User: What chemical problem does this site pose? The target is a bacterial cytoplasmic protein, and the design is an 87-residue minibinder.

Target: MSGPILSVKFFQTEAGNEPVRDILRDLPPEDRKIIGTDIKEVQFGWPLGMPLVRKIEKDLWEVRSHLERRIFRVLYTVVDNQMVLLHAFIKKSQGTPRHDLEIARTRKNKL

Starting binder: MDAIERRILELMEKYPGYRDAIRNFLRALREARRSGSATDADMMRKFFPLRRAAYSDPKLVRDLADLFYMTFKGADERDEIGFLWLQ

The predicted pose of the binder on its target:
Amino acid sequence: MSGPILSVKFFQTEAGNEPVRDILRDLPPEDRKIIGTDIKEVQFGWPLGMPLVRKIEKDLWEVRSHLERRIFRVLYTVVDNQMVLLHAFIKKSQGTPRHDLEIARTRKNKL
Amino acid sequence: MDAIERRILELMEKYPGYRDAIRNFLRALREARRSGSATDADMMRKFFPLRRAAYSDPKLVRDLADLFYMTFKGADERDEIGFLWLQ
């Protein structure tokens, strides 16, 4: 197998904004490189689980990137071998906050 | 010896507790270069076990992200996330 199992796609709002791309672009370069490498591991190793990926619910997963002092999280779904990045955030507890889950679910339902 | 192999050798010295895992990747890289037939995808799959072994060492995790970029910069595919490695 020579290519990735999943391609990457950023969720795009009706206005053409890509919220996850914007969040990632604003991170320090060192953090971006770690997150990028984690996403590549999902692309080439899908399906996979903890510690890198947590399944949240049907058709919703979370990539967990260990940055220097925090865990960065990207919620995504998989559609037609595309890893669609729905929402990104930093969390101070183990669970995925209800607010962030609702954002990801709403965006997933618009696909 | 090129810059990628030199960097890997430096990492083996810097992280003696991970020397075997780092050496396994170096061995795979040298074999791929010798054979000429391994794809970037094949090499990425050899890289990920090293990265997984390193999860408990934040400094090594960061160094490995830099090594990943050095090794796989310009790998094909319409790379939607290539901007993550830009300065």

Advisor: The site mixes hydrophobic side chains with acidic and basic ones, so a binder must cover greasy patches without burying unpaired charges. All structures and binding outcomes here are computed predictions, not observations.

User: Binder Phe68 rests on target Thr37 and Lys40, and binder Phe83 on target Phe10, Arg21, Leu24 and Arg25. Could Phe68Trp+Phe83Ala boost binding?

Advisor: No, predicted binding stays level with the baseline, the best design so far. Trp68 keeps the same partners, while Ala83 holds none. The larger ring or new contacts elsewhere, such as binder Trp85 with target Leu24, may offset that loss.

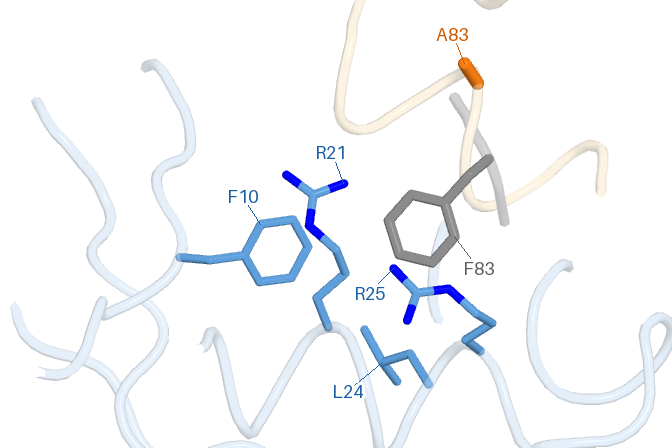
Phe83Ala beside target Phe10, Arg21, Leu24 and Arg25, with the old side chain gray, the new one orange and target residues blue. In every panel, a dashed line is a polar contact in that particular model; a bond that most other predictions lack is treated as absent in the text.

User: How does Phe68Ser, which removes the ring from target Thr37 and Lys40, compare with the baseline?

Advisor: Its predicted affinity falls short. Serine only grazes target Thr37, and binder Phe48 loses target Lys40. A large side chain is probably needed to cover this stretch of helix.

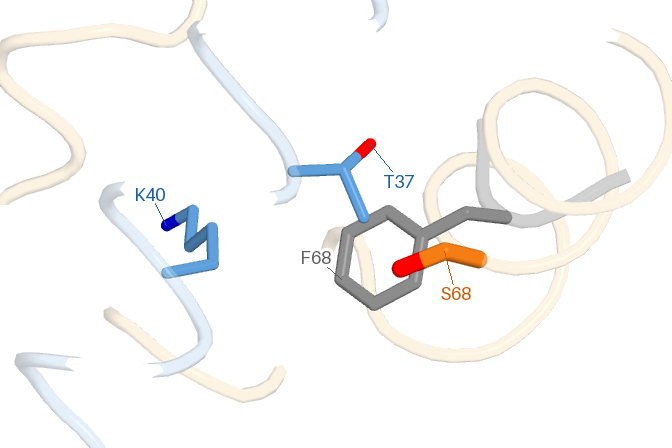
Phe68Ser with target Thr37 and Lys40.

User: Binder Trp85 lies against target Lys33, Gly36 and Lys40. Is binding diminished in Phe68Ser+Trp85Phe?

Advisor: Yes, the prediction is weaker binding. Phe85 keeps those partners and adds target Thr37, which Ser68 hardly reaches. Given the previous round, the serine is the likely cause.

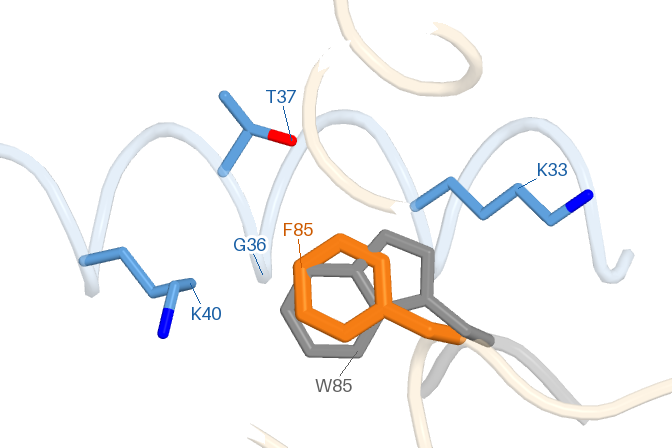
Trp85Phe with target Lys33, Gly36, Thr37 and Lys40.

User: In the binder's third helix, Ala41 meets target Ser2, Gly3 and Phe44. What does Ala41Ile do to affinity?

Advisor: It reduces predicted affinity. Isoleucine retains target Gly3 and Phe44 but loses Ser2, suggesting that branched bulk fits poorly beside the target's N-terminus.

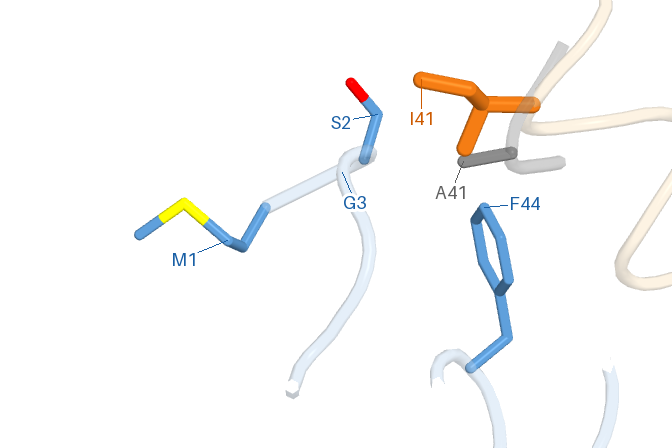
Ala41Ile with target Met1, Ser2, Gly3 and Phe44.

User: Binder loop residue Glu80 touches target Val8 and forms a salt bridge with target Arg21. Does Glu80Asp improve binding?

Advisor: No, it is predicted to be roughly neutral. Aspartate keeps the bridge, adds a backbone hydrogen bond to that arginine and trades target Val8 for Phe10. Either acid seems to serve.

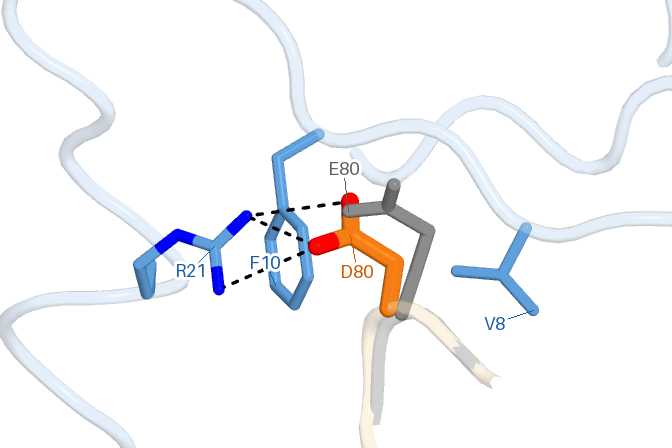
Glu80Asp with target Val8, Phe10 and Arg21.

User: Binder Arg45 hydrogen-bonds to the backbone of target Gly3, and binder Val61 touches target Ile34. True or false: Arg45Met+Val61Trp weakens binding.

Advisor: False; computed binding barely shifts. Met45 gives up the hydrogen bond but leans on target Phe44, and Trp61 stays on target Ile34. Hydrophobic contact may replace the lost bond.

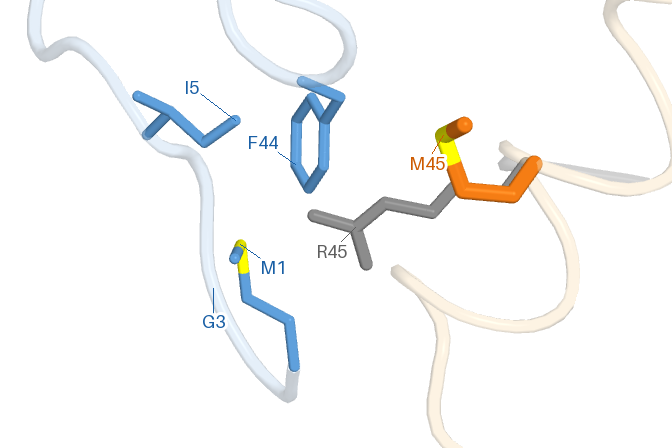
Arg45Met with target Met1, Gly3, Ile5 and Phe44.

User: Binder Asp42 only brushes target Met1. Could Asp42Thr boost binding?

Advisor: No, binding is expected to stay level. Threonine is just as peripheral, so the charge here probably matters little.

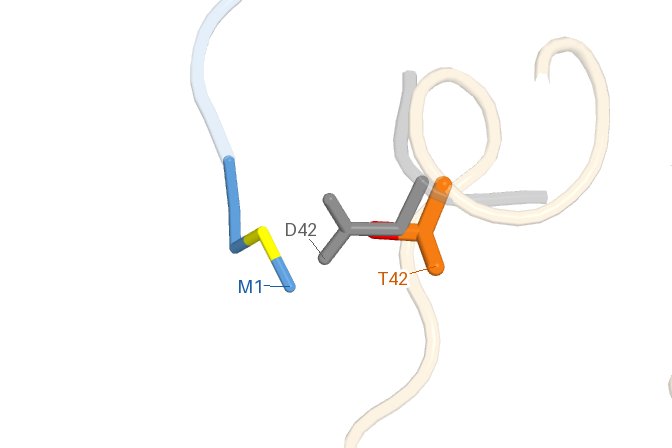
Asp42Thr with target Met1.

User: How does Trp85Phe alone, shrinking the ring on target Lys33, Gly36 and Lys40, compare with the baseline?

Advisor: It matches closely in predicted affinity. Phenylalanine covers the same residues, which supports blaming Phe68Ser for the earlier pair's decline.

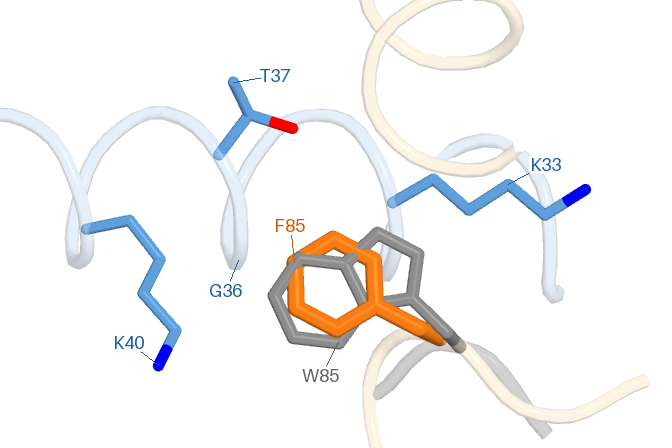
Trp85Phe alone, with target Lys33, Gly36, Thr37 and Lys40.

User: Binder Asp79 forms a salt bridge with target Lys40. Is binding diminished in Asp79Asn?

Advisor: No, modelled binding is undiminished. Asparagine scarcely reaches the lysine, but binder Asp76 takes over the bridge, which may compensate.

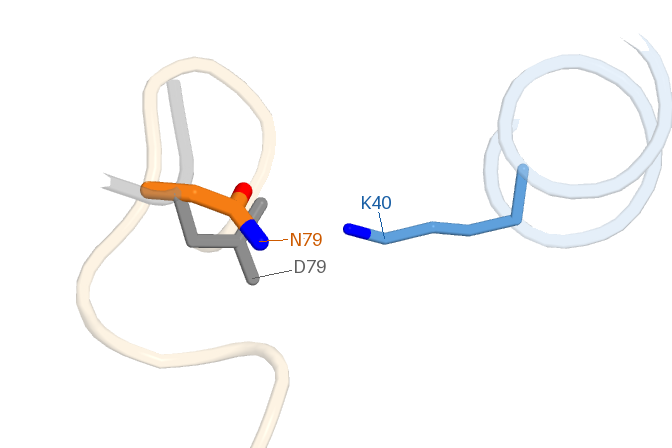
Asp79Asn with target Lys40.

User: Binder Met44 sits on target Phe44, while binder Arg45 bonds to target Gly3. What does Met44Gly+Arg45Gly do to affinity?

Advisor: It lowers computed affinity. Neither glycine keeps a stable contact, and binder Ala41 loses target Phe44. Lost packing and a more flexible helix are both plausible causes, and this round cannot separate the two changes.

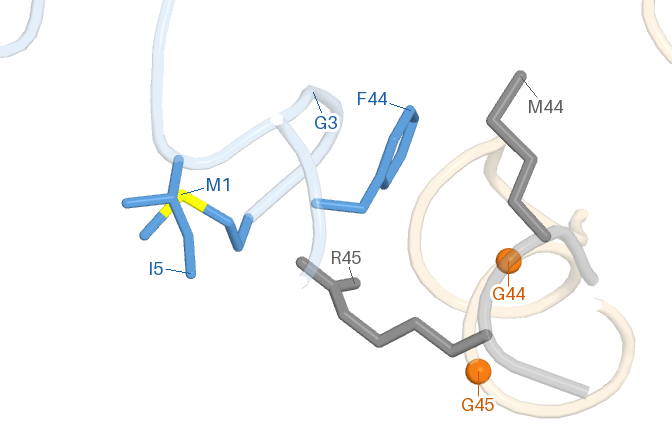
Met44Gly+Arg45Gly with target Met1, Gly3, Ile5 and Phe44.

User: Ser56, in a binder loop, has no lasting target contact. Does Ser56Asp improve binding?

Advisor: Yes, predicted binding improves, and this becomes the baseline. Aspartate makes no lasting contact either. Binder Arg62 gains target Ile34 and binder Arg51 loses target Thr37, but these shifts do not clearly explain the gain.

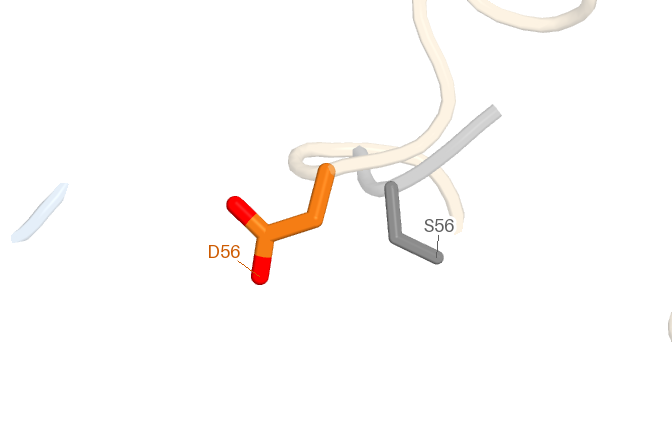
Ser56Asp, with no target residue near enough to draw.

User: In this baseline, binder Leu64 has no regular target partner, and binder Asp79 only skims target Lys40. True or false: Leu64Gly+Asp79Ser weakens binding.

Advisor: False, it is predicted to bind more strongly, and both changes carry forward. Neither position gains contacts, but binder Arg51 regains target Thr37, binder Arg45 bonds to the backbone of target Phe44, and binder Tyr55 swaps a hydrogen bond to target Pro51 for one to target His66. The helices may settle differently, though neither change can be credited alone.

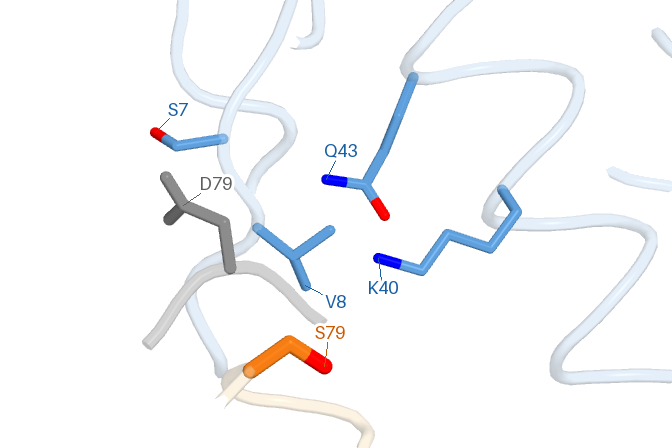
Asp79Ser with target Ser7, Val8, Lys40 and Gln43.

User: How does Asp42Glu, lengthening the acid that brushes target Met1, compare with this baseline?

Advisor: Its expected affinity is about the same. Glutamate grazes target Ser2 instead, again suggesting a position at the rim.

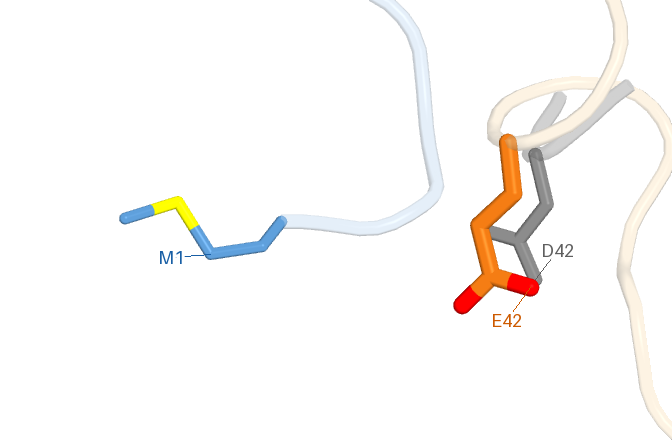
Asp42Glu with target Met1.

User: Phe47, in the binder's third helix, has only glancing contact with target Thr37. Is binding diminished in Phe47Arg?

Advisor: Yes, predicted binding drops sharply. The variant cannot be placed reliably on the target, so its contacts are unknown. The ring may support the binder's own core, where a charge would be costly.

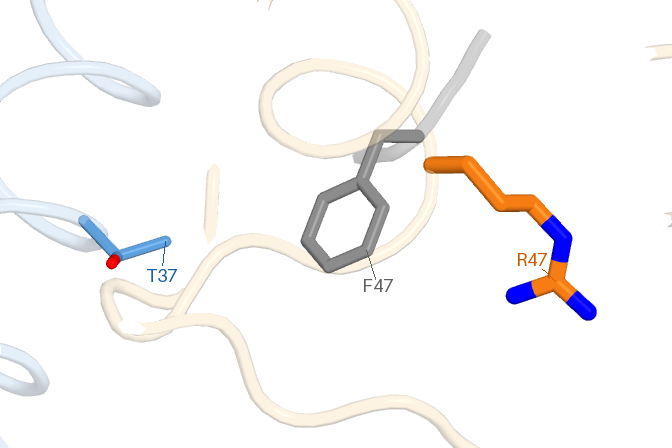
Phe47Arg laid onto the baseline's pose, with target Thr37.

User: Binder Trp85 now covers target Lys33, Gly36 and Thr37, and binder Gln87 just reaches target Pro29 and Arg32. What does Trp85Gln+Gln87Met do to affinity?

Advisor: It leaves predicted affinity about where it is. Neither new residue holds a contact, and binder Leu86 loses its backbone bond to target Arg32, while binder Tyr55 regains its bond to target Pro51. The contacts leave this tolerance largely unexplained.

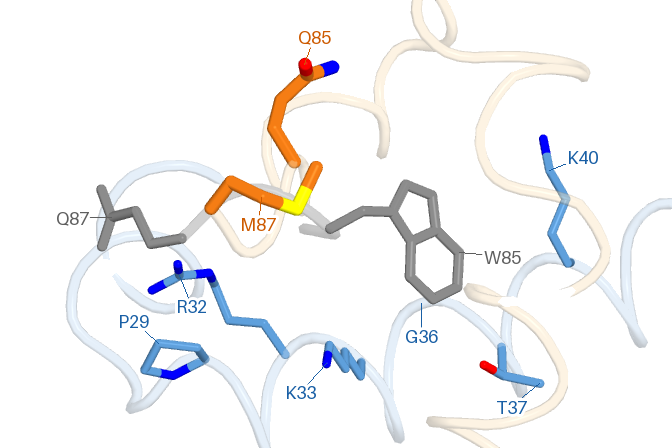
Trp85Gln+Gln87Met with target Pro29, Arg32, Lys33, Gly36, Thr37 and Lys40.

User: Asp76, in the binder's fourth helix, lies against target Lys40 and pairs with its charge. Does Asp76Leu improve binding?

Advisor: Yes, modelled binding improves, and the change joins the baseline. Leucine stays against the lysine, probably along its hydrocarbon stem, and may be cheaper to bury than an acid. Hydrogen bonds also rearrange: binder Glu80, for example, gains one to the backbone of target Val8 while losing its salt bridge to target Arg21.

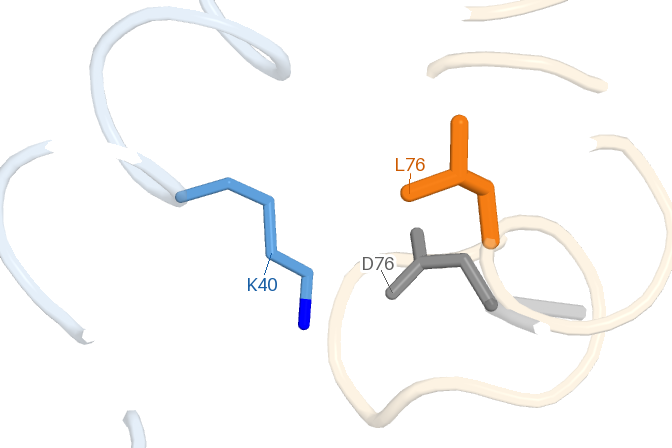
Asp76Leu with target Lys40.

User: Binder Thr39 lightly touches target Met1, and binder Val61 rests on target Ile34. Could Thr39Asp+Val61Thr boost binding?

Advisor: No, computed binding stays level, so the baseline stands. Asp39 merely brushes target Ser2, and Thr61 keeps target Ile34. With the earlier tryptophan, this suggests that binder position 61 accepts varied side chains.

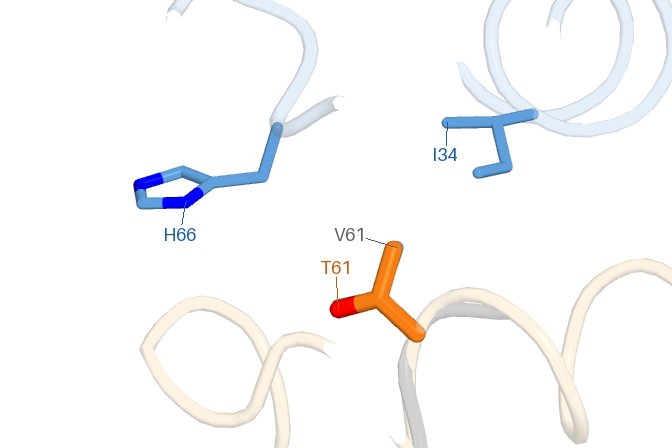
Val61Thr with target Ile34 and His66.

User: Which design is best overall?

Advisor: The one carrying Ser56Asp+Leu64Gly+Asp76Leu+Asp79Ser, which is predicted to bind far better than the start, with a confidently modelled interface.

Its sequence: MDAIERRILELMEKYPGYRDAIRNFLRALREARRSGSATDADMMRKFFPLRRAAYDDPKLVRDGADLFYMTFKGALERSEIGFLWLQ

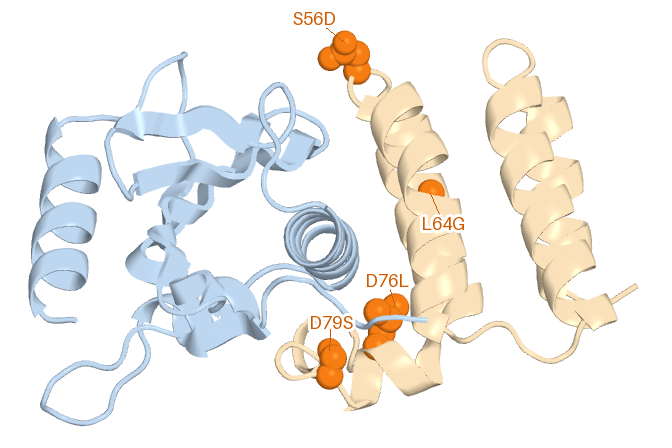
The whole final complex, with the target pale blue, the binder pale orange and side chains that differ from the start as orange spheres.

User: What does this target want from a binder?

Advisor: The predictions favor hydrophobic cover along the target helix bearing Thr37, Lys40 and Phe44. On the binder, that means an aromatic ring at 68, leucine over aspartate at 76 and a small residue at 41, with Met44 and Phe48 alongside. Binder Ile81, Phe83 and Leu84 extend the cover over target Val8, Phe10 and Leu24, although the rings at binder 83 and 85 can each be lost in paired changes without evident cost.

Binder Arg51 and Asp66 pair with target Asp38 and Lys33, respectively, and binder Tyr55 hydrogen-bonds to target Pro51 and Arg64, though no round tests these residues. The predictions also favor binder Asp56, and Gly64 together with Ser79, despite little direct contact.

They argue against serine at binder position 68, isoleucine at 41, glycines at both 44 and 45, and above all arginine in place of Phe47, a residue that appears to matter even though it hardly meets the target.